Researcher: The target is superoxide dismutase from Deinococcus: MLKVLALPTLALALSACSMSMMAKPMDYTLAKQPAGNALSSSGTVSITRSSDMVMTTAKVMGLAPNTYYVAHYHVQGAASTDACASGGAPIMSSKIVGMSDASGMVTLTGSVAAADVMSATYFNIHTASDAAGTPADAGVSCTAIGKMM

The starting minibinder is: PPPPSPEEKREMLEYLQNNPEARRAFLDFLRELEDYLRRGKEIVVNGRRLRGEEDYEEFREFREDAEDVLEGRIEGPPEEFLRAMYSLYLMLR

This is the structural model for those sequences.
């Protein structure tokens, strides 16, 4: 019985080992944006890249309580060399929506195909007006990021 | 959060009408969303879910009308139209 299971177990071990050795998170500090000027918000976004996918975890505190937030990766826009101020298009497949708790803390977690965000230059978080992530402002927290590839 | 004020929508409209590079970026974004819907994806505009199979032609008409408004060919767009434009304008941030 154990000898028969060894072949499937070996195949799974090789796959798991390969994925583990490639994944290392990169952390970025989120900077407050003009729409968040009345807030005392601070946060980080942790980005884990592999050949197939990008996993994102943003943790932000000091937000309005019990409020929806929406985030996307964006490509570089033309309005500024400062990526967060560049007005670039959102990468729609990267959308993450979450609700802050009573203390004003939110955790936004999502995954997206690496090919979809390969050209992204920044990650922006907006207040959202509903659970579907309709933006209600131009953004409260943002960070420039390196090229995803 | 409260709906956008008439002043905020007017400021967006004036900005896009008077800034050709910003106008082009906004209209290019609308074309990207049209392509996204054409591929069978969905978006949310002003709380309404649009699905590529069912709503693609309606969004294309909206984009064409938005271009006409921003190029000055149509004046006095309805409040609901400006509200939809503003919702998408915020996404471009």
């Amino acid at each position: 019985m154990l000898k028969v299971l060894a072949l499937p177990t070996l195949a799974l071990a090789l796959s798991a080992c390969s994925m583990s050795m490639m994944a290392k998170p990169m952390d970025y500090t989120l900077a407050k944006q003009p729409a968040g000027n009345a807030l005392s918000s601070s946060g980080t976004v942790s980005i884990t890249r592999s050949s197939d996918m990008v996993m994102t975890t943003a943790k932000v505190m000091g937000l309005a309580p019990n409020t929806y937030y929406v985030a996307h990766y964006h490509v570089q826009g033309a309005a500024s060399t400062d990526a967060c101020a560049s007005g670039g298009a959102p990468i729609m497949s990267s959308k993450i929506v979450g609700m802050s708790d009573a203390s004003g803390m939110v955790t936004l977690t999502g995954s997206v195909a690496a090919a979809d965000v390969m050209s992204a230059t920044y990650f922006n978080i907006h207040t959202a007006s509903d659970a579907a992530g309709t933006p209600a402002d131009a953004g409260v927290s943002c960070t420039a990021i390196g090229k995803m590839m | 959060p409260p709906p956008p004020s008439p002043e905020e929508k007017r400021e967006m409209l004036e900005y896009l009408q008077n800034n050709p590079e910003a106008r082009r970026a906004f209209l290019d974004f609308l074309r990207e969303l049209e392509d996204y819907l054409r591929r069978g994806k969905e978006i949310v505009v002003n709380g309404r879910r649009l699905r590529g199979e069912e709503d693609y032609e309606e969004f294309r008409e909206f984009r064409e009308d938005a271009e006409d408004v921003l190029e000055g060919r149509i004046e006095g767009p309805p409040e609901e139209f400006l509200r939809a434009m503003y919702s998408l304008y915020l996404m471009l941030r």

Every structure and binding effect we discuss is a computational prediction, not a measurement.

Before I put N46L on the order sheet, does it hurt binding?

Modeller: Yes, predicted binding suffers greatly. Binder N46 sits in a loop and only grazes target T134, and the mutant cannot be placed reliably on the target. So slight a contact hardly explains the loss; perhaps asparagine supports a turn that leucine suits poorly. The starting design remains the running best.

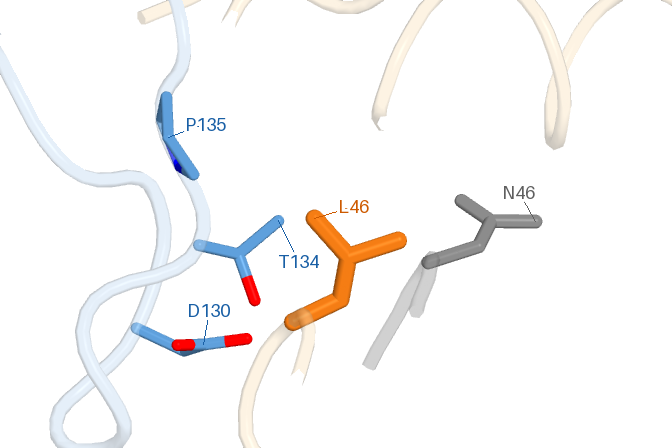
N46L is laid onto the earlier design's pose, with the old side chain gray, the new one orange, and target D130, T134 and P135 blue. Throughout, dashed lines are the polar contacts of just the one model drawn; the discussion ignores those that don't recur across predictions.

Researcher: How does the R93Q mutant bind compared with the running best?

Modeller: It is predicted to bind more tightly. Either residue at the binder's tail makes backbone hydrogen bonds to target Y122 and N124 and rests against A138. The unchanged contacts don't explain the gain, though a shorter, uncharged side chain may fit more comfortably. R93Q is carried forward.

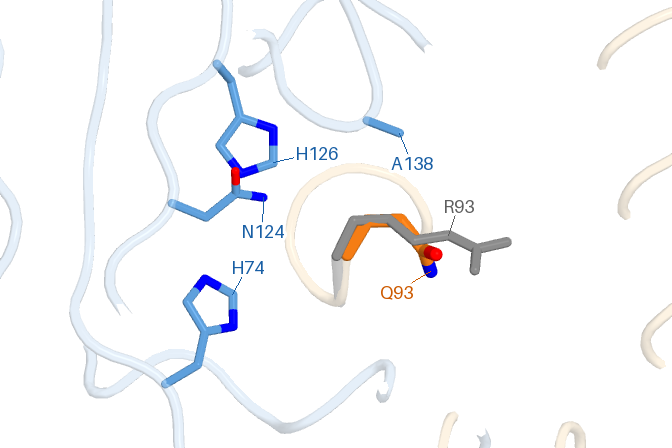
R93Q is shown with target H74, N124, H126 and A138.

Researcher: Does F29M+L92M make the association less stable?

Modeller: Yes, the modelled association is far less stable. In binder helix 2, F29 lies against target P90, and methionine touches A89 as well. In helix 4, binder residue 92 leaves target A89 for G88, forming a backbone hydrogen bond there. Losing a flat aromatic ring against proline may outweigh these new contacts, but neither mutation is isolated. Both are dropped.

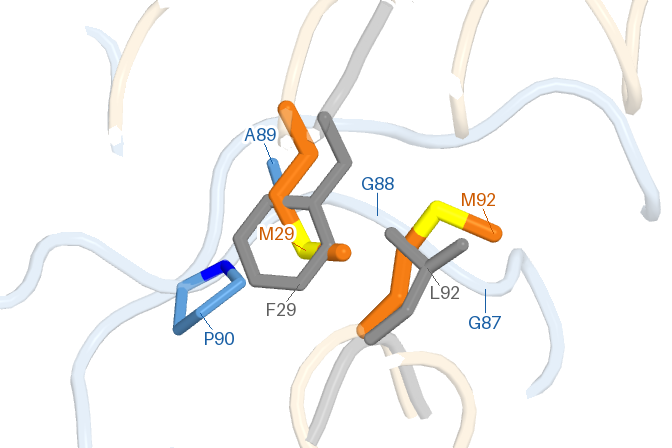
F29M+L92M is shown with target G87, G88, A89 and P90.

Researcher: Is E75R+L92M harmful or helpful to the complex?

Modeller: Helpful, by prediction, and both mutations are kept. Binder loop residue 75 reverses charge without steadily touching the target in either form. Binder M92 this time stays against target A89, as leucine does. The contacts leave the gain unexplained, but since L92M can be accommodated, F29M looks the likelier problem in the previous mutant.

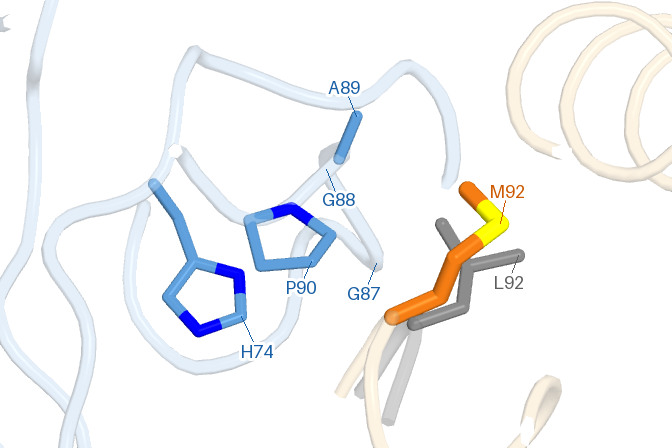
L92M is shown with target H74, G87, G88, A89 and P90.

Researcher: How does V44D+G76K fare against the running best?

Modeller: It fares better in the prediction, and both are carried forward. In binder strand 1, aspartate keeps valine's contact with target A132 and adds a salt bridge to the positively charged target K95. Binder loop residue 76 has no lasting contact before or after. Elsewhere, binder F29 reaches target A89, and binder M91 reaches target H72 and P90. The charge pair or the broader packing could help; neither mutation can take sole credit.

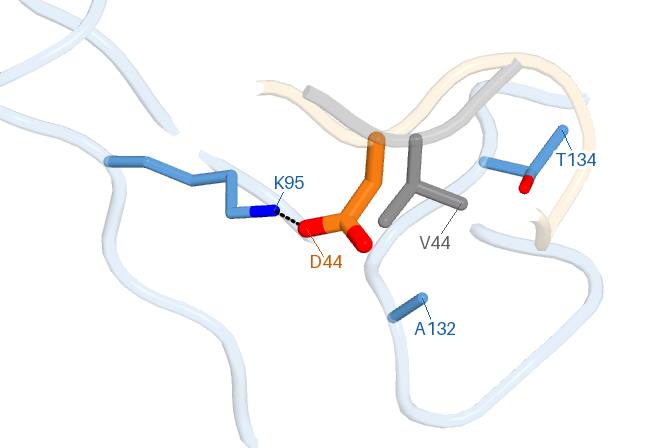
V44D is shown with target K95, A132 and T134.

Researcher: What is the expected binding outcome of P1A+L33R?

Modeller: Likely severely impaired, so the running best stands. Binder P1 nestles against target T127, A128, S129 and A136, while L33 in binder helix 2 meets target M92. The mutant has no dependable bound arrangement. Alanine removes proline's ring, and arginine brings charge to a hydrophobic contact; either could be responsible.

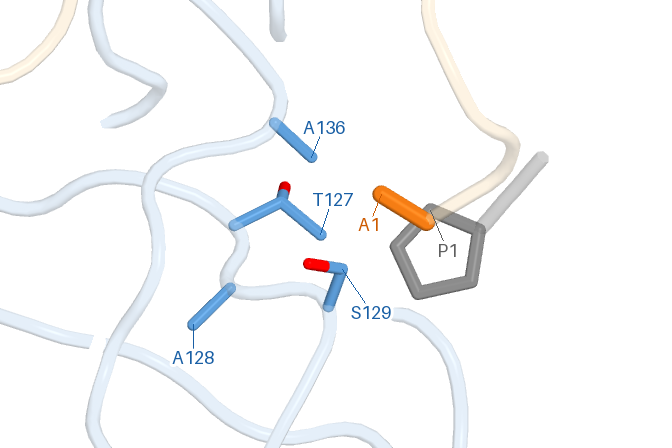
P1A is laid onto the earlier design's pose beside target T127, A128, S129 and A136.

Researcher: Before I order K41E, does it hurt binding?

Modeller: Yes, predicted binding suffers, so lysine stays. Neither residue at this binder loop position touches the target consistently, so contacts offer no explanation. Reversing the charge might disturb the binder's own interactions or longer-range electrostatics.

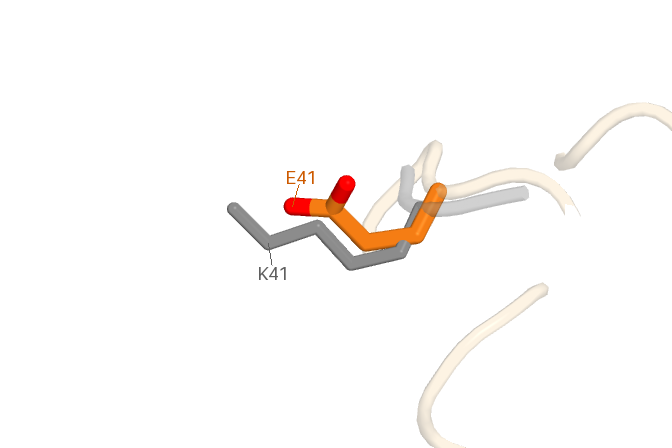
K41E is shown with no target residue close enough to draw.

Researcher: Describe how Y36L+I43K binds compared with the running best.

Modeller: It is predicted to bind much more weakly and is set aside. Binder Y36 in helix 2 and I43 in strand 1 both lean on target M92, and neither replacement holds a target contact. Binder D44 also loses target A132, binder M91 loses target H72, and binder G47 loses a backbone hydrogen bond to target T134. A shorter leucine and a charged lysine probably strip hydrophobic cover from the target methionine, loosening the surrounding interface.

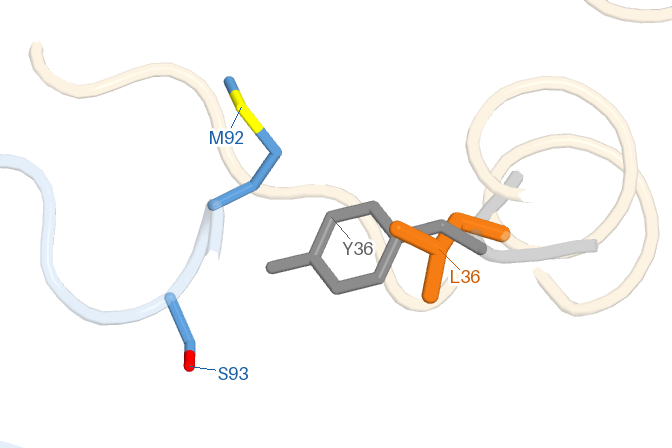
Y36L is shown with target M92 and S93.

Researcher: Does Y36M+D44Q destabilize the association?

Modeller: Yes, the computed association is less stable, and neither is kept. Binder M36 still touches target M92. Binder Q44 retains target A132, but its link to target K95 drops from a salt bridge to a hydrogen bond. Binder M92 picks up target A89, while binder I43 loses target M92 and binder M91 loses target H72 and P90. The cost could lie in the missing aromatic ring, the missing charge, or both.

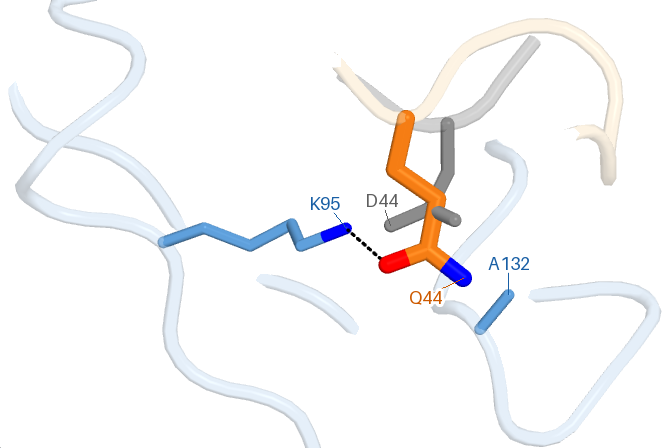
D44Q is shown with target K95 and A132.

Researcher: Does L50F+A84T harm or help the complex?

Modeller: It is predicted to help and becomes the running best. Binder positions 50, in strand 2, and 84, in helix 4, make no sustained target contact before or after. Binder N46 gains a backbone hydrogen bond to target T134. Meanwhile binder F29 loses target A89, binder I43 loses target M92, and binder D44 loses its salt bridge. The benefit may be indirect, through how the binder's strands and helices settle together.

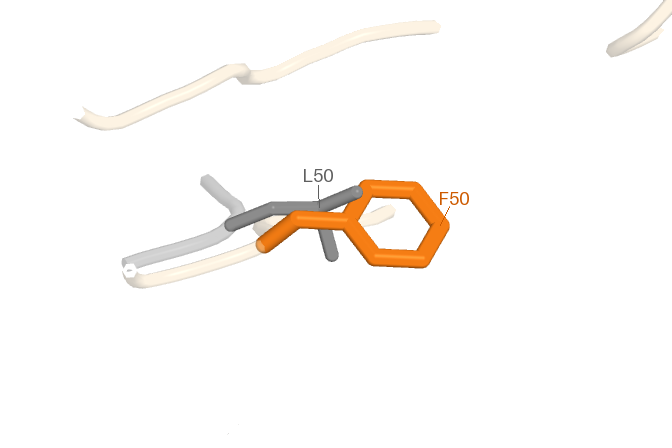
L50F is shown with no target residue near enough to draw.

Researcher: Briefly, how does P1K+L90F fare against the running best?

Modeller: Far worse in the prediction, so both are dropped. Binder K1 keeps target T127 and A136 and forms a salt bridge with D137, but gives up proline's contacts with A128 and S129. In binder helix 4, F90 covers the same target stretch as leucine, P135 through A138. Lysine may be too flexible or phenylalanine too bulky; a new salt bridge does not guarantee a better interface.

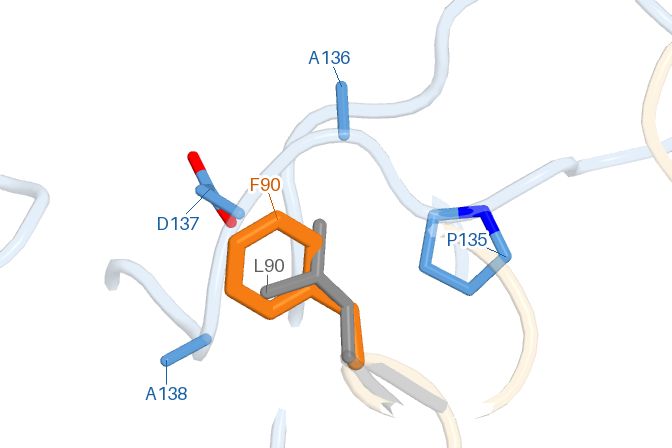
L90F is shown with target P135, A136, D137 and A138.

Researcher: Report the expected binding outcome of M91F+Q93F.

Modeller: Likely greatly impaired, and the running best is unchanged. In binder helix 4, F91 keeps methionine's contacts with target P90, M92 and P135 and adds H72. Binder F93 still touches target A138, but its backbone hydrogen bonds go to H74, N124 and H126 instead of Y122 and N124. Binder F29 gains target A89, and binder P1 loses target A128. The rigid rings may crowd this region and displace the tail.

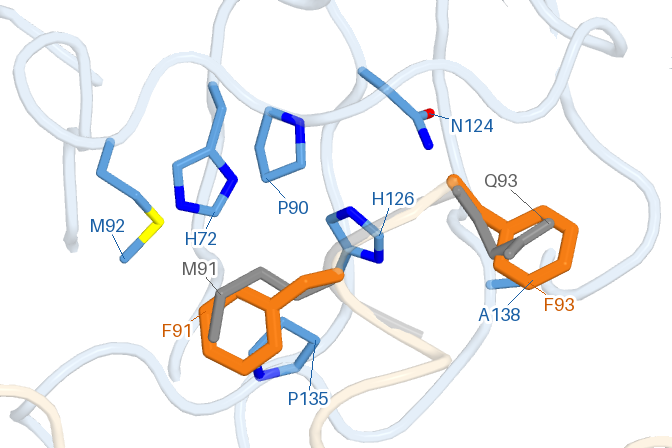
M91F+Q93F is shown with target H72, P90, M92, N124, H126, P135 and A138.

Researcher: Before L90Q+M91A goes on the order sheet, does it hurt binding?

Modeller: Yes, predicted binding suffers badly, and neither is kept. Binder L90 lies along target P135 through A138, and binder M91 spans target P90, M92 and P135. No trustworthy placement emerges for the mutant. Making one side chain polar and truncating its neighbour probably removes a central hydrophobic anchor.

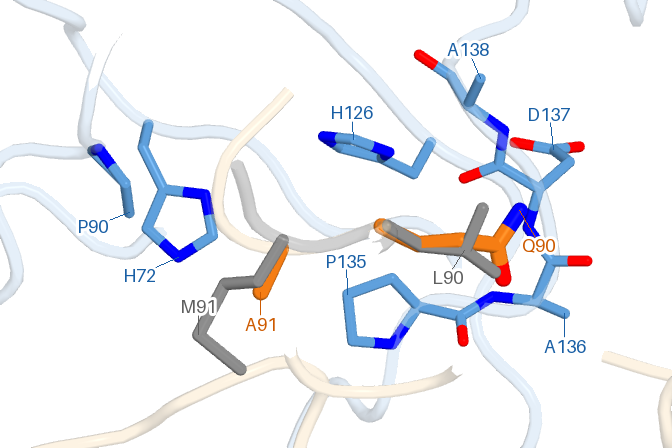
L90Q+M91A is laid onto the earlier design's pose beside target H72, P90, H126 and P135 through A138.

Researcher: How does the D44V mutant bind compared with the running best?

Modeller: It is predicted to bind about equally, so D44 stays. Both binder residues touch target A132, and the running best already lacks the salt bridge to target K95. That suggests the negative charge is dispensable in this background.

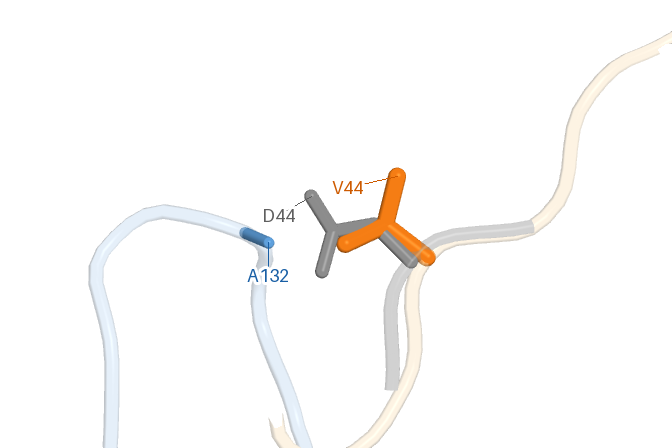
D44V is shown with target A132.

Researcher: Does F29I+M91H make the association less stable?

Modeller: Yes, modelled stability falls, and both are dropped. Binder I29 keeps target P90, while binder H91 keeps target M92 and P135 but loses P90. The binder shifts: its Y15 meets target A78 and A79, hydrogen bonding to the A78 backbone, and its P1 leaves target T127, A128 and S129. Branched isoleucine and more polar histidine may enclose target P90 less well than the originals.

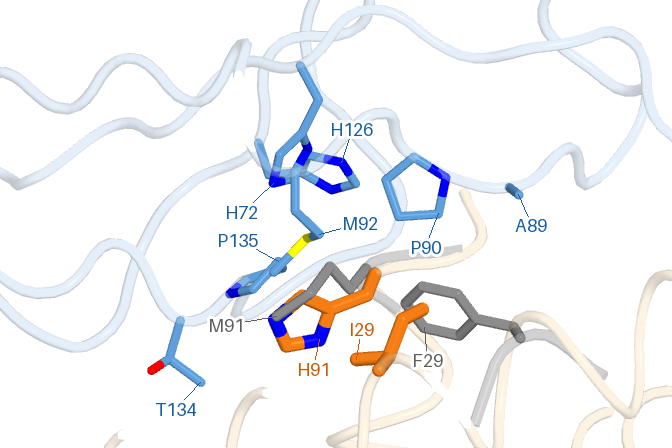
F29I+M91H is shown with target H72, A89, P90, M92, H126, T134 and P135.

Researcher: Is P1I+D44N harmful or helpful?

Modeller: Neither; it is predicted to be roughly neutral, and the running best stands. Binder I1 keeps target T127 and S129 but loses A128 and A136, while binder N44 still meets target A132. Proline therefore seems replaceable here, perhaps because isoleucine also offers a substantial nonpolar surface.

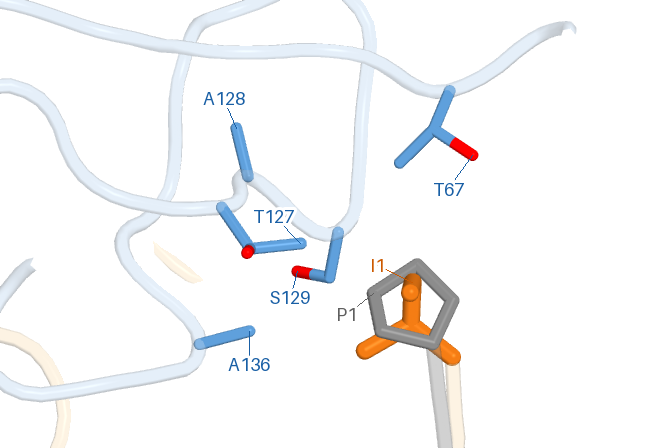
P1I is shown with target T67, T127, A128, S129 and A136.

Researcher: Which design is best overall?

Modeller: The one carrying V44D+L50F+E75R+G76K+A84T+L92M+Q93 in place of the original arginine, that last change being R93Q. It is predicted to bind far better than the start, with a confidently modelled interface: PPPPSPEEKREMLEYLQNNPEARRAFLDFLRELEDYLRRGKEIDVNGRRFRGEEDYEEFREFREDAEDVLEGRIRKPPEEFLRTMYSLYLMMQ

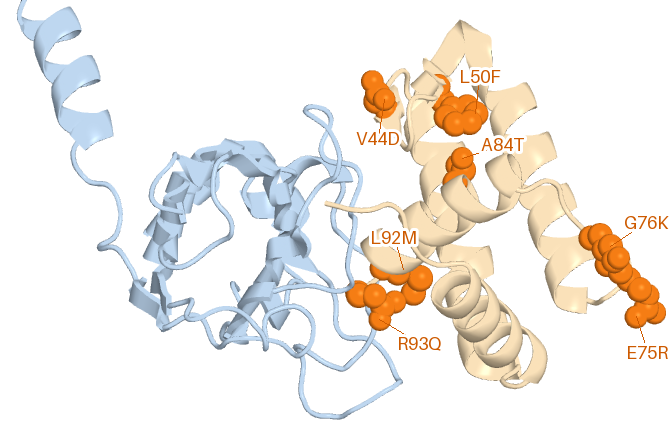
The whole final complex is shown with the target pale blue, the binder pale orange, and side chains that differ from the start as orange spheres.

Researcher: What does this target want from a binder?

Modeller: The predictions favor a largely hydrophobic interface: binder L90 along target P135 through A138, flexible binder M91 across target P90, M92 and P135, aromatic binder F29 against target P90, and binder L33 and Y36 around target M92. They also favor proline, or perhaps isoleucine, at binder position 1, asparagine at 46 and glutamine at 93, the latter two positions making backbone hydrogen bonds. Binder position 44 accepts valine, aspartate or asparagine. Positions without direct contact matter too, as L50F+A84T shows.

The predictions disfavor N46L and K41E individually. They also disfavor mutants that put charge beside target M92, remove the aromatic rings at binder 29 or 36, make 90 and 91 polar or small, or put phenylalanine at 90, 91 or 93. Those warnings come from paired mutations, so each position's share remains uncertain.